The surface covered by the binder lay across several β-strands of tRNA pseudouridine(65) synthase TruC from Bdellovibrionota and extended into the neighbouring loops. It combined exposed backbone and nonpolar side chains with both acidic and basic residues. The binder was a nanobody of 112 residues, numbered here, like the target, sequentially along the chain. All structures, and all gains, losses and neutral effects, were computational estimates rather than measurements.

Target sequence: MLFRILHQSAEFVAVDKPYGVHVHPPEDVRFRISKNENGLAILRDQMGQYVYPVHRLDRSTSGVLLYALSSEAASKLAPLFSERTLEKTYYAIVRGDSKDSGRIDSPLGEEGKTAVGAVTSFEKVSSVELAWPNERFPTSRYSLLRINPETGRYHQIRRHLRRENHPIIGDTQHGDGLHNRLWRAEIGRPYLFLKCYSMGFTNPFDGKPLVIRSSWNSEWMRAFDRFGVCPRNGHRPFAR

Starting nanobody: EVQLVESGGGLVQAGGSLRLSCVASGITFFSRARAWYRQPPGNERDWVATINYGYTHYADSVKGRFTVSRDNAKNTLYLQMNSLEPEDTATYYCWDFRNEIWGQGTLVTVSS

Here is the predicted structure of the unmutated complex.
């Protein structure tokens, strides 16, 4: 398997991470993953050199992912994430007709640890009511959201949207199994409809602004057809 | 459409202070990463400072002297420049990462 390269320089590379690929392998050898699921192994082989993770996306989350090409480069990129000075824009398809915009300020915790502050903002791009009956209702409602997380906690967007009663379609851990099955029946297996679509930051190596964008696969395009929207290339993929 | 308009530039003596403003229109209420860059005469445009929500980061050359801030209700980005040096002479631009747009720039001249 090869990553699609979104940006490449002497110091780092940005890849378009697909669903089901780990940023790096689990430390515990009892939970070994295949090479096709190991982002470090894939990219190291593809580039013929060691690569260094500088941030992470969930295994299930697709989109822009950066790897440094040296330890020195990694140390210069890491502050972009720890100091939260980069612009990240996600898109998600969720169950329900959301409000037009919102800010979810709700702490998140891991097992055995104190919850830490977490903030996620979103805007509704579009919503749709589909003639997809279920045992309780004759139609099903969904929203396409543009999401800007202020913090980067474990499964933050997925957990925050679940708390707002808007679970992401294709989410098998925080989602809604009924609606995942409806989408599977209509457009095929729904991978998690959460994508890190763009990253904007000042490139620390040349002092210039850089915006890196992912792309839409056939699964996302079929979903957009159901919403009656047509994405455009560039920084504003939907007219509004 | 999205627009950025800088203001507050001018002539100032070394050691002086200026406050630059960048007013954005057509941008939604939610915070976006925005940055100040500057272009000294005859040189490339260089990064100065970035703000994302309430988090800030500065180029080493301005750290401790410049402060970036914003008022989200007014869609305005600020750059407070203190202890100005002749090397700070430049056209100052604001940049919006999401929309990939520049302002028109505002000239700052620091005399010795």
């Amino acid at each position: 398997m090869l990553f699609r390269i979104l940006h490449q320089s002497a110091e780092f590379v940005a890849v378009d991470k697909p669903y089901g690929v780990h940023v790096h392998p689990p430390e515990d050898v009892r939970f070994r993953i295949s090479k096709n699921e190991n982002g470090l192994a894939i990219l190291r082989d593809q580039m013929g050199q060691y690569v260094y993770p500088v941030h992470r996306l969930d295994r299930s989350t697709s989109g822009v992912l950066l790897y440094a090409l040296s330890s020195e480069a990694a140390s210069k990129l890491a502050p972009l994430f720890s100091e939260r000075t980069l612009e990240k824009t996600y898109y998600a398809i969720v169950r329900g007709d959301s409000k037009d915009s919102g800010r979810i300020d709700s702490p998140l915790g891991e097992e055995g640890k104190t919850a830490v502050g977490a903030v996620t903002s979103f805007e509704k791009v579009s919503s749709v009511e589909l003639a997809w009956p279920n045992e309780r209702f004759p139609t099903s409602r969904y929203s396409l959201l543009r999401i800007n997380p202020e913090t980067g906690r474990y499964h933050q967007i997925r957990r925050h949207l679940r708390r707002e009663n808007h679970p992401i379609i294709g989410d098998t851990q925080h989602g809604d199994g009924l609606h995942n099955r409806l989408w599977r029946a209509e457009i095929g297996r729904p991978y998690l409809f959460l994508k890190c679509y763009s990253m904007g930051f000042t490139n620390p190596f040349d002092g210039k602004p850089l915006v890196i964008r992912s792309s839409w696969n056939s699964e996302w395009m079929r979903a957009f057809d159901r919403f009656g929207v047509c994405p455009r290339n560039g920084h504003r993929p939907f007219a509004r | 459409e999205v627009q950025l308009v800088e203001s507050g530039g001018g002539l100032v003596q070394a050691g002086g202070s200026l406050r630059l403003s960048c007013v954005a229109s057509g941008i939604t209420f939610f915070s976006r990463a925005r940055a100040w860059y500057r272009q000294p005469p005859g040189n490339e445009r260089d990064w100065v400072a970035t703000i994302n929500y309430g988090y800030t980061h500065y180029a080493d050359s301005v750290k401790g002297r410049f402060t970036v801030s914003r008022d989200n209700a007014k869609n305005t980005l600020y750059l407070q420049m203190n202890s100005l040096e002749p090397e700070d002479t430049a056209t100052y631009y604001c940049w919006d990462f999401r929309n990939e747009i520049w302002g028109q720039g505002t000239l700052v001249t620091v005399s010795s």

In the starting model, CDR1 met target Glu87 and Glu123, CDR2 followed the target loop from Glu83 to Leu86, and CDR3 and the framework covered the target segment from Gly200 to Arg213. Each variant was made from, and compared with, the current lead, initially this starting design. All mutations were in the binder.

The first variant combined Tyr53 to Asn, Phe97 to Tyr and Asn99 to Glu, and was predicted to hurt binding severely. Asn53 stayed against target Glu150 but lacked the tyrosine's hydrogen bond to the backbone of target Asn148. Tyr97 kept the ring's contacts and added a hydrogen bond to target Thr202, while Glu99 formed salt bridges with target Arg146 and Arg236. New polar contacts were thus no guarantee of improvement, although the loss could not be assigned to any one mutation.

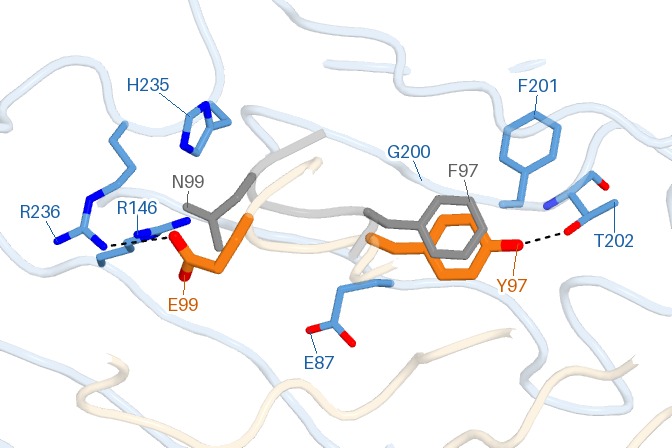
Phe97 to Tyr and Asn99 to Glu near target Arg146, Thr202 and Arg236, with old side chains gray, new ones orange and target residues blue. Each close-up shows one of several predicted models, with close polar atoms joined by dashes; the text goes by what most predictions agree on, which may be fewer bonds.

For the variant with Phe30 to Asn, Tyr55 to Glu and Phe97 to Asn, predicted binding deteriorated. Asn30 left the patch around target Ser121 and Glu123, and Glu55 lost hold of target Arg84 and Glu150. Asn97 hydrogen-bonded to the backbone of target Leu210 but no longer covered target Gly200 and Phe201. The binder also shifted, perhaps because aromatic surface had been removed from every CDR at once.

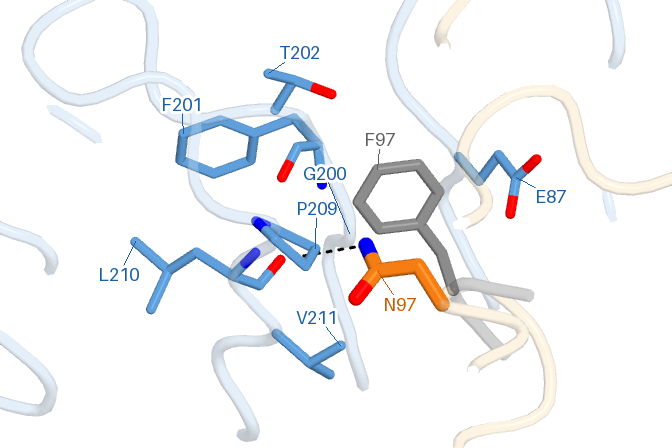
Phe97 to Asn beside target Gly200, Phe201, Pro209 and Leu210.

Following Phe30 to Asn, Ala33 to Val and Phe97 to Trp, modelled binding was greatly reduced. Asn30 made no lasting contact, whereas Val33 reached target Leu86 but lost the backbone hydrogen bond to target Glu87. Trp97 exchanged target Pro209 for Val211 and bonded to the backbone of target Phe201. The larger ring may have fitted poorly, but its effect was not isolated.

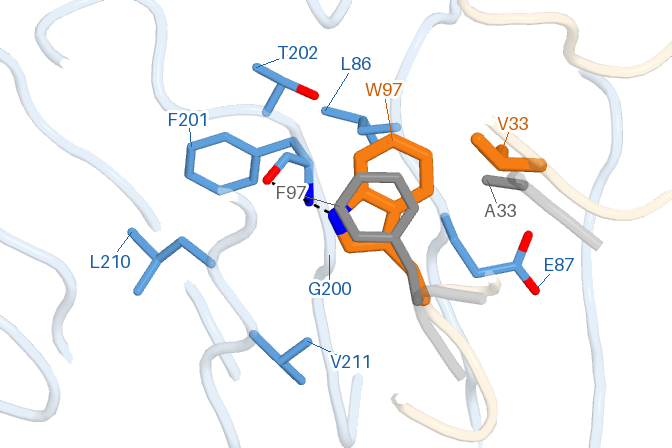
Phe97 to Trp and Ala33 to Val with target Leu86, Glu87, Phe201 and Val211.

Ala33 to Gln alone was predicted to be roughly neutral for binding. The longer side chain lay against target Leu86 and Glu87 and hydrogen-bonded to the backbone of target Gly200, while the alanine's backbone bond to Glu87 disappeared. Gains and losses apparently balanced, and the mutation was not adopted.

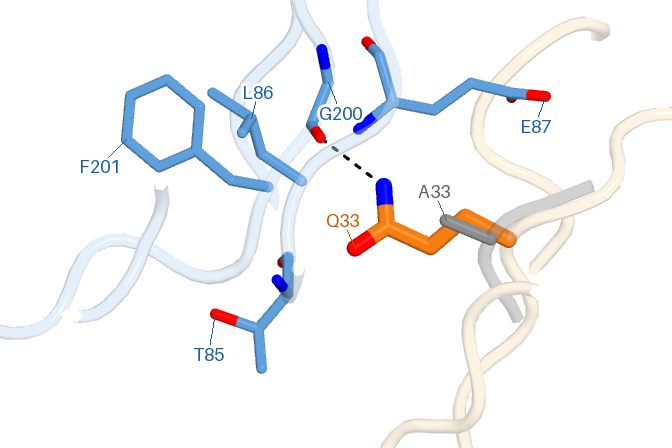
Ala33 to Gln among target Leu86, Glu87 and Gly200.

Relative to the current lead, Tyr55 to Pro seemed to disfavor complex formation in the model. The tyrosine had hydrogen-bonded to target Arg84 and rested against it and target Glu150, whereas proline touched only target Glu83. Nearby, binder Asn52 lost its bond to the backbone of target Leu86. Proline has little reach and restricts the main chain, so it may have disturbed CDR2 as well as removing contacts.

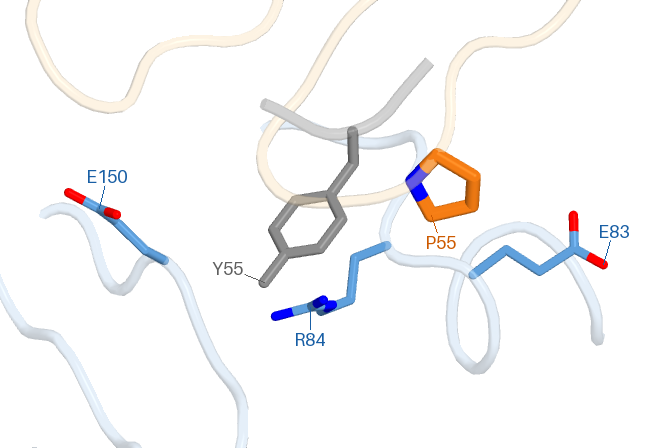
Tyr55 to Pro near target Glu83, Arg84 and Glu150.

After Thr56 to Ser, Phe97 to Ala and Asn99 to Ser, the binder showed a large loss in predicted affinity. Previously, Thr56 had only grazed target Thr85, Phe97 had covered target Gly200, Phe201 and Pro209, and Asn99 had engaged target His235. The variant could not be placed reliably on the target, so its contacts were unknown. Removal of the ring was a plausible but unproven cause.

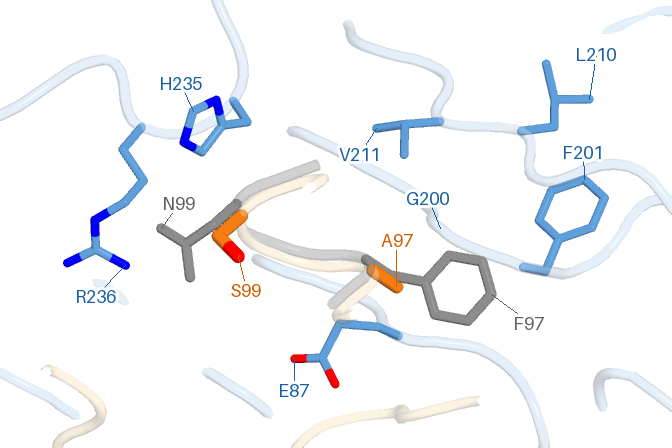
Phe97 to Ala and Asn99 to Ser with target Gly200, Phe201 and His235.

The next mutation, Tyr55 to Phe, did not appreciably change predicted binding. Without the hydroxyl, the hydrogen bond to target Arg84 was gone, but the ring still lay against that arginine. Set beside the proline result, this suggested that the hydroxyl was dispensable. The starting design remained the current lead.

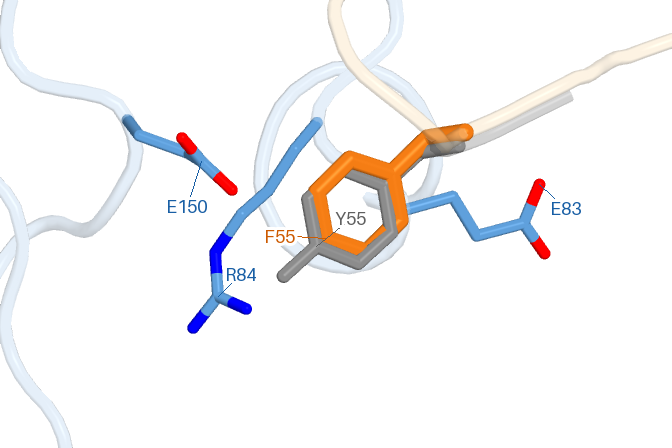
Tyr55 to Phe beside target Glu83, Arg84 and Glu150.

For the Arg32 to Tyr variant, computed binding improved, and it became the current lead. The arginine had formed a salt bridge with target Glu123 but also sat near the positive charge of target Arg146. Tyr32 instead rested on target Asn148 and bonded through its backbone to target Glu87. A neutral ring apparently suited this area of mixed charge. Relief of repulsion was probably not the whole explanation, since earlier variants had lost the close approach to Arg146 without benefit.

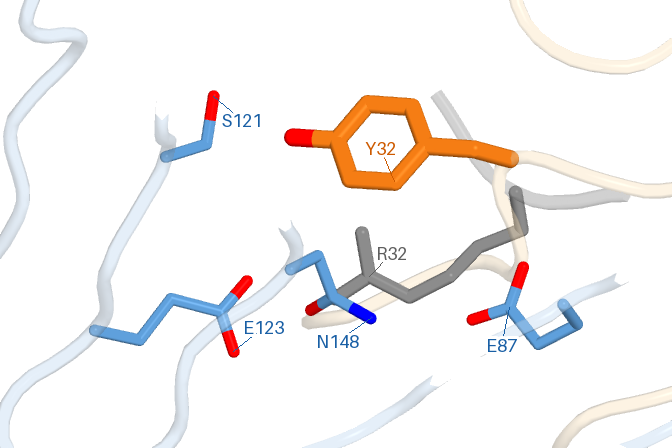
Arg32 to Tyr with target Glu87, Ser121, Glu123 and Asn148.

Following Asn52 to Ile, predicted binding was enhanced, and the mutation was carried forward with Tyr32. In CDR2, the asparagine had hydrogen-bonded to the backbone of target Arg84 and Leu86, whereas isoleucine fitted against target Leu86 and Glu87. Binder Asn99 gained a bond to target Arg236, while binder Tyr53 and His57 lost bonds to target Asn148 and Glu83, respectively. An amide must shed water to bond across an interface, so nonpolar contact may have offered the greater net return.

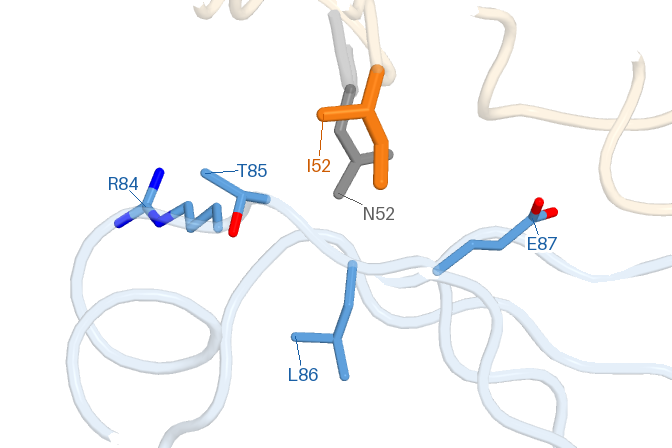
Asn52 to Ile against target Arg84, Thr85, Leu86 and Glu87.

Phe97 to Val was expected to be detrimental to binding relative to the current lead. Valine retained contact with target Gly200 but fell short of target Phe201 and Pro209, and a new contact between binder Trp95 and target Val211 did not compensate. This isolated change implied that hydrophobicity alone was insufficient at this CDR3 position, and that the breadth of the ring mattered.

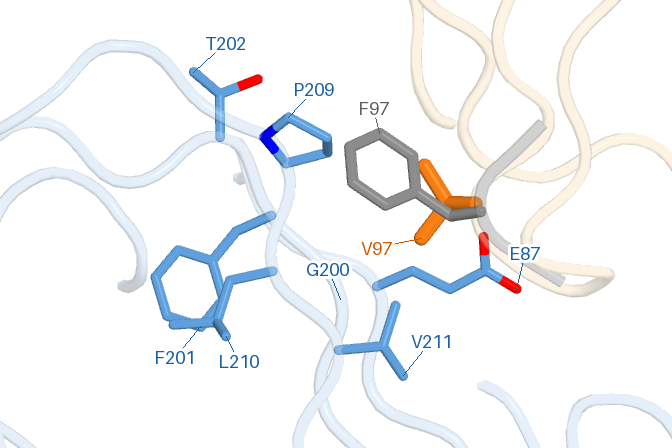
Phe97 to Val near target Gly200, Phe201, Pro209 and Val211.

Compared with the current lead, Ile52 to Leu seemed to leave modelled complex formation unaffected. Leucine preserved the contacts with target Leu86 and Glu87 and also touched target Arg84 and Thr85. Either aliphatic shape apparently suited the site, and Ile52 was retained.

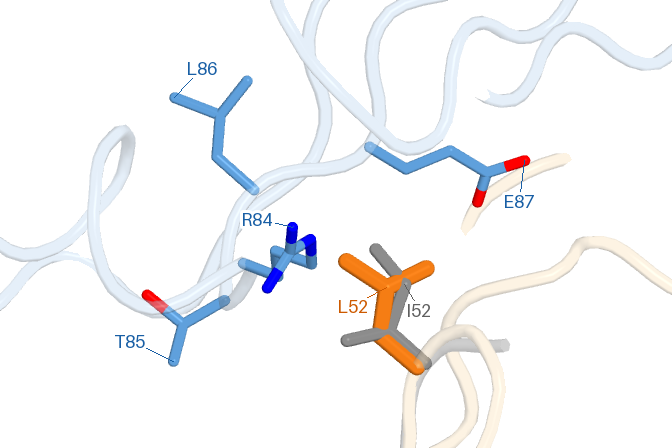
Ile52 to Leu alongside target Arg84, Thr85, Leu86 and Glu87.

After Phe30 to Ser, predicted affinity was on a par with that of the current lead, which stayed in place. By this stage the CDR1 phenylalanine touched only target Glu123, and serine made no persistent contact. The ring therefore appeared to contribute little in this background.

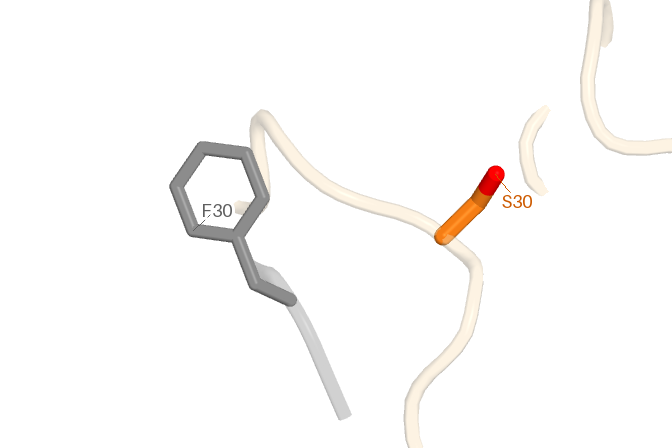
Phe30 to Ser, with the old binder superposed on the new pose and no target residue near enough to draw.

Another variant joined Tyr53 to Asn, Tyr55 to Lys and His57 to Tyr, and was computed to hurt binding greatly. Asn53 still touched target Glu150, but Lys55 replaced the tyrosine's contacts with a positive charge near target Arg84. Tyr57 kept a bond to the backbone of target Glu83 while losing that to Arg84, and binder Trp47, in the framework, parted from target Gly207. Charge repulsion and the loss of the ring at position 53 were both possible contributors.

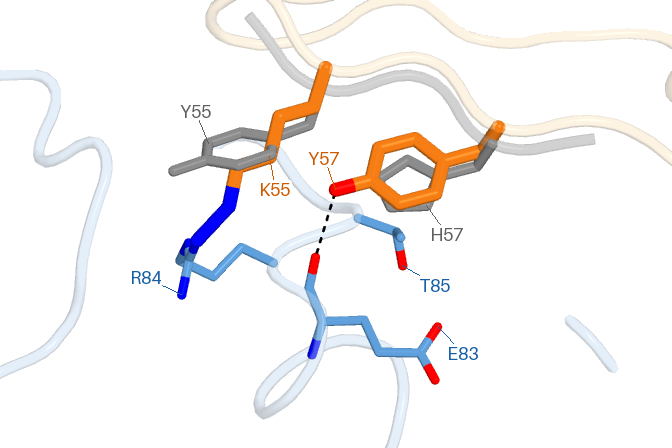
His57 to Tyr and Tyr55 to Lys beside target Glu83, Arg84 and Thr85.

For the variant with Phe29 to Arg, Ala33 to Gln and Glu100 to Ile, predicted binding improved, and all three mutations entered the current lead. Whereas Phe29 had no stable contact, Arg29 hydrogen-bonded to the backbone of target His235. Gln33 bonded to target Glu87 and the backbone of target Gly200. Ile100 gave up the salt bridge with target Arg213 but stayed against target Val211 and His235, where a nonpolar side chain was plausibly well suited. No mutation could be credited individually, and Gln33 alone had been neutral in the starting design.

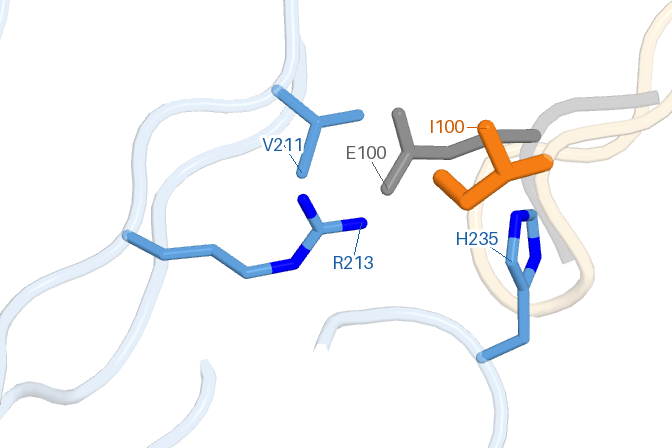
Glu100 to Ile with target Val211, Arg213 and His235.

Following Tyr53 to Met, computed binding was sharply reduced. Methionine maintained the contacts with target Asn148 and Glu150 and added target Pro149, while binder Gln33 lost its bond to target Glu87. These changes did not explain so large a loss, though a flexible chain may have been a poor substitute for a flat, rigid ring.

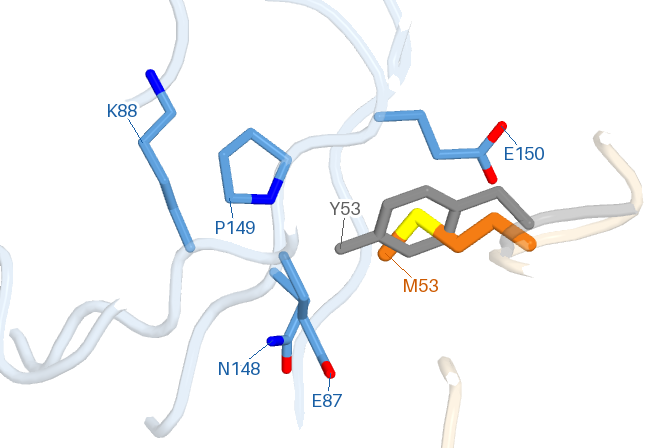
Tyr53 to Met near target Glu87, Asn148, Pro149 and Glu150.

The combination of Tyr53 to Trp, Tyr55 to Arg and Ile100 to Met was predicted to be about neutral for binding, and was not adopted. Trp53 kept a ring against target Asn148 and Glu150, and Met100 stayed on target Val211 while exchanging target His235 for Gly234. Arg55 brought like charge close to target Arg84, but also lay against it and bonded to the backbone of target Glu83 and Arg84, perhaps offsetting the repulsion. Binder Gln33 again lost its bond to target Glu87, which made the missing ring the likelier explanation for the Met53 result.

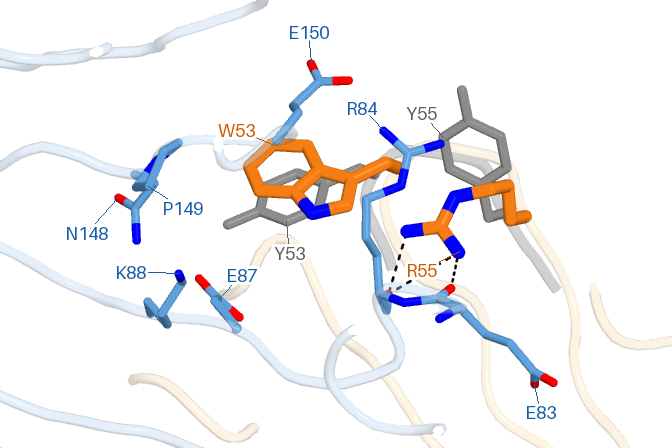
Tyr53 to Trp and Tyr55 to Arg with target Glu83, Arg84, Asn148 and Glu150.

The best design overall thus carried Phe29 to Arg, Arg32 to Tyr, Ala33 to Gln, Asn52 to Ile and Glu100 to Ile. It was predicted to bind far better than the starting nanobody, and its interface was modelled with confidence.

Final nanobody: EVQLVESGGGLVQAGGSLRLSCVASGITRFSYQRAWYRQPPGNERDWVATIIYGYTHYADSVKGRFTVSRDNAKNTLYLQMNSLEPEDTATYYCWDFRNIIWGQGTLVTVSS

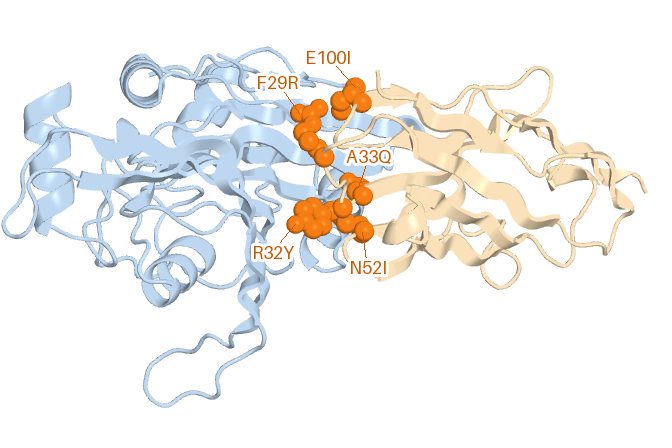
The final complex, with the target pale blue, the binder pale orange and side chains that differ from the start as orange spheres.

Taken together, the predictions favored aromatic and aliphatic side chains at particular binder positions: tyrosine at 32 against target Asn148, isoleucine or leucine at 52 against target Leu86 and Glu87, an aromatic ring at 53 against target Asn148 and Glu150, and phenylalanine at 97 across target Gly200, Phe201 and Pro209. Binder Arg29, Gln33 and Ile100 were favored as a group. The framework residues Tyr37, Glu44, Arg45, Trp47 and Trp102 engaged the target between Thr202 and Pro209, but were never varied. The ring at binder position 30 and the hydroxyl at 55 appeared expendable. The predictions argued against valine at 97, methionine at 53, proline at 55 and the removal of several interface rings at once. Extra hydrogen bonds or salt bridges did not reliably improve predicted binding, and each favored step gave up some polar contact while gaining or keeping close packing.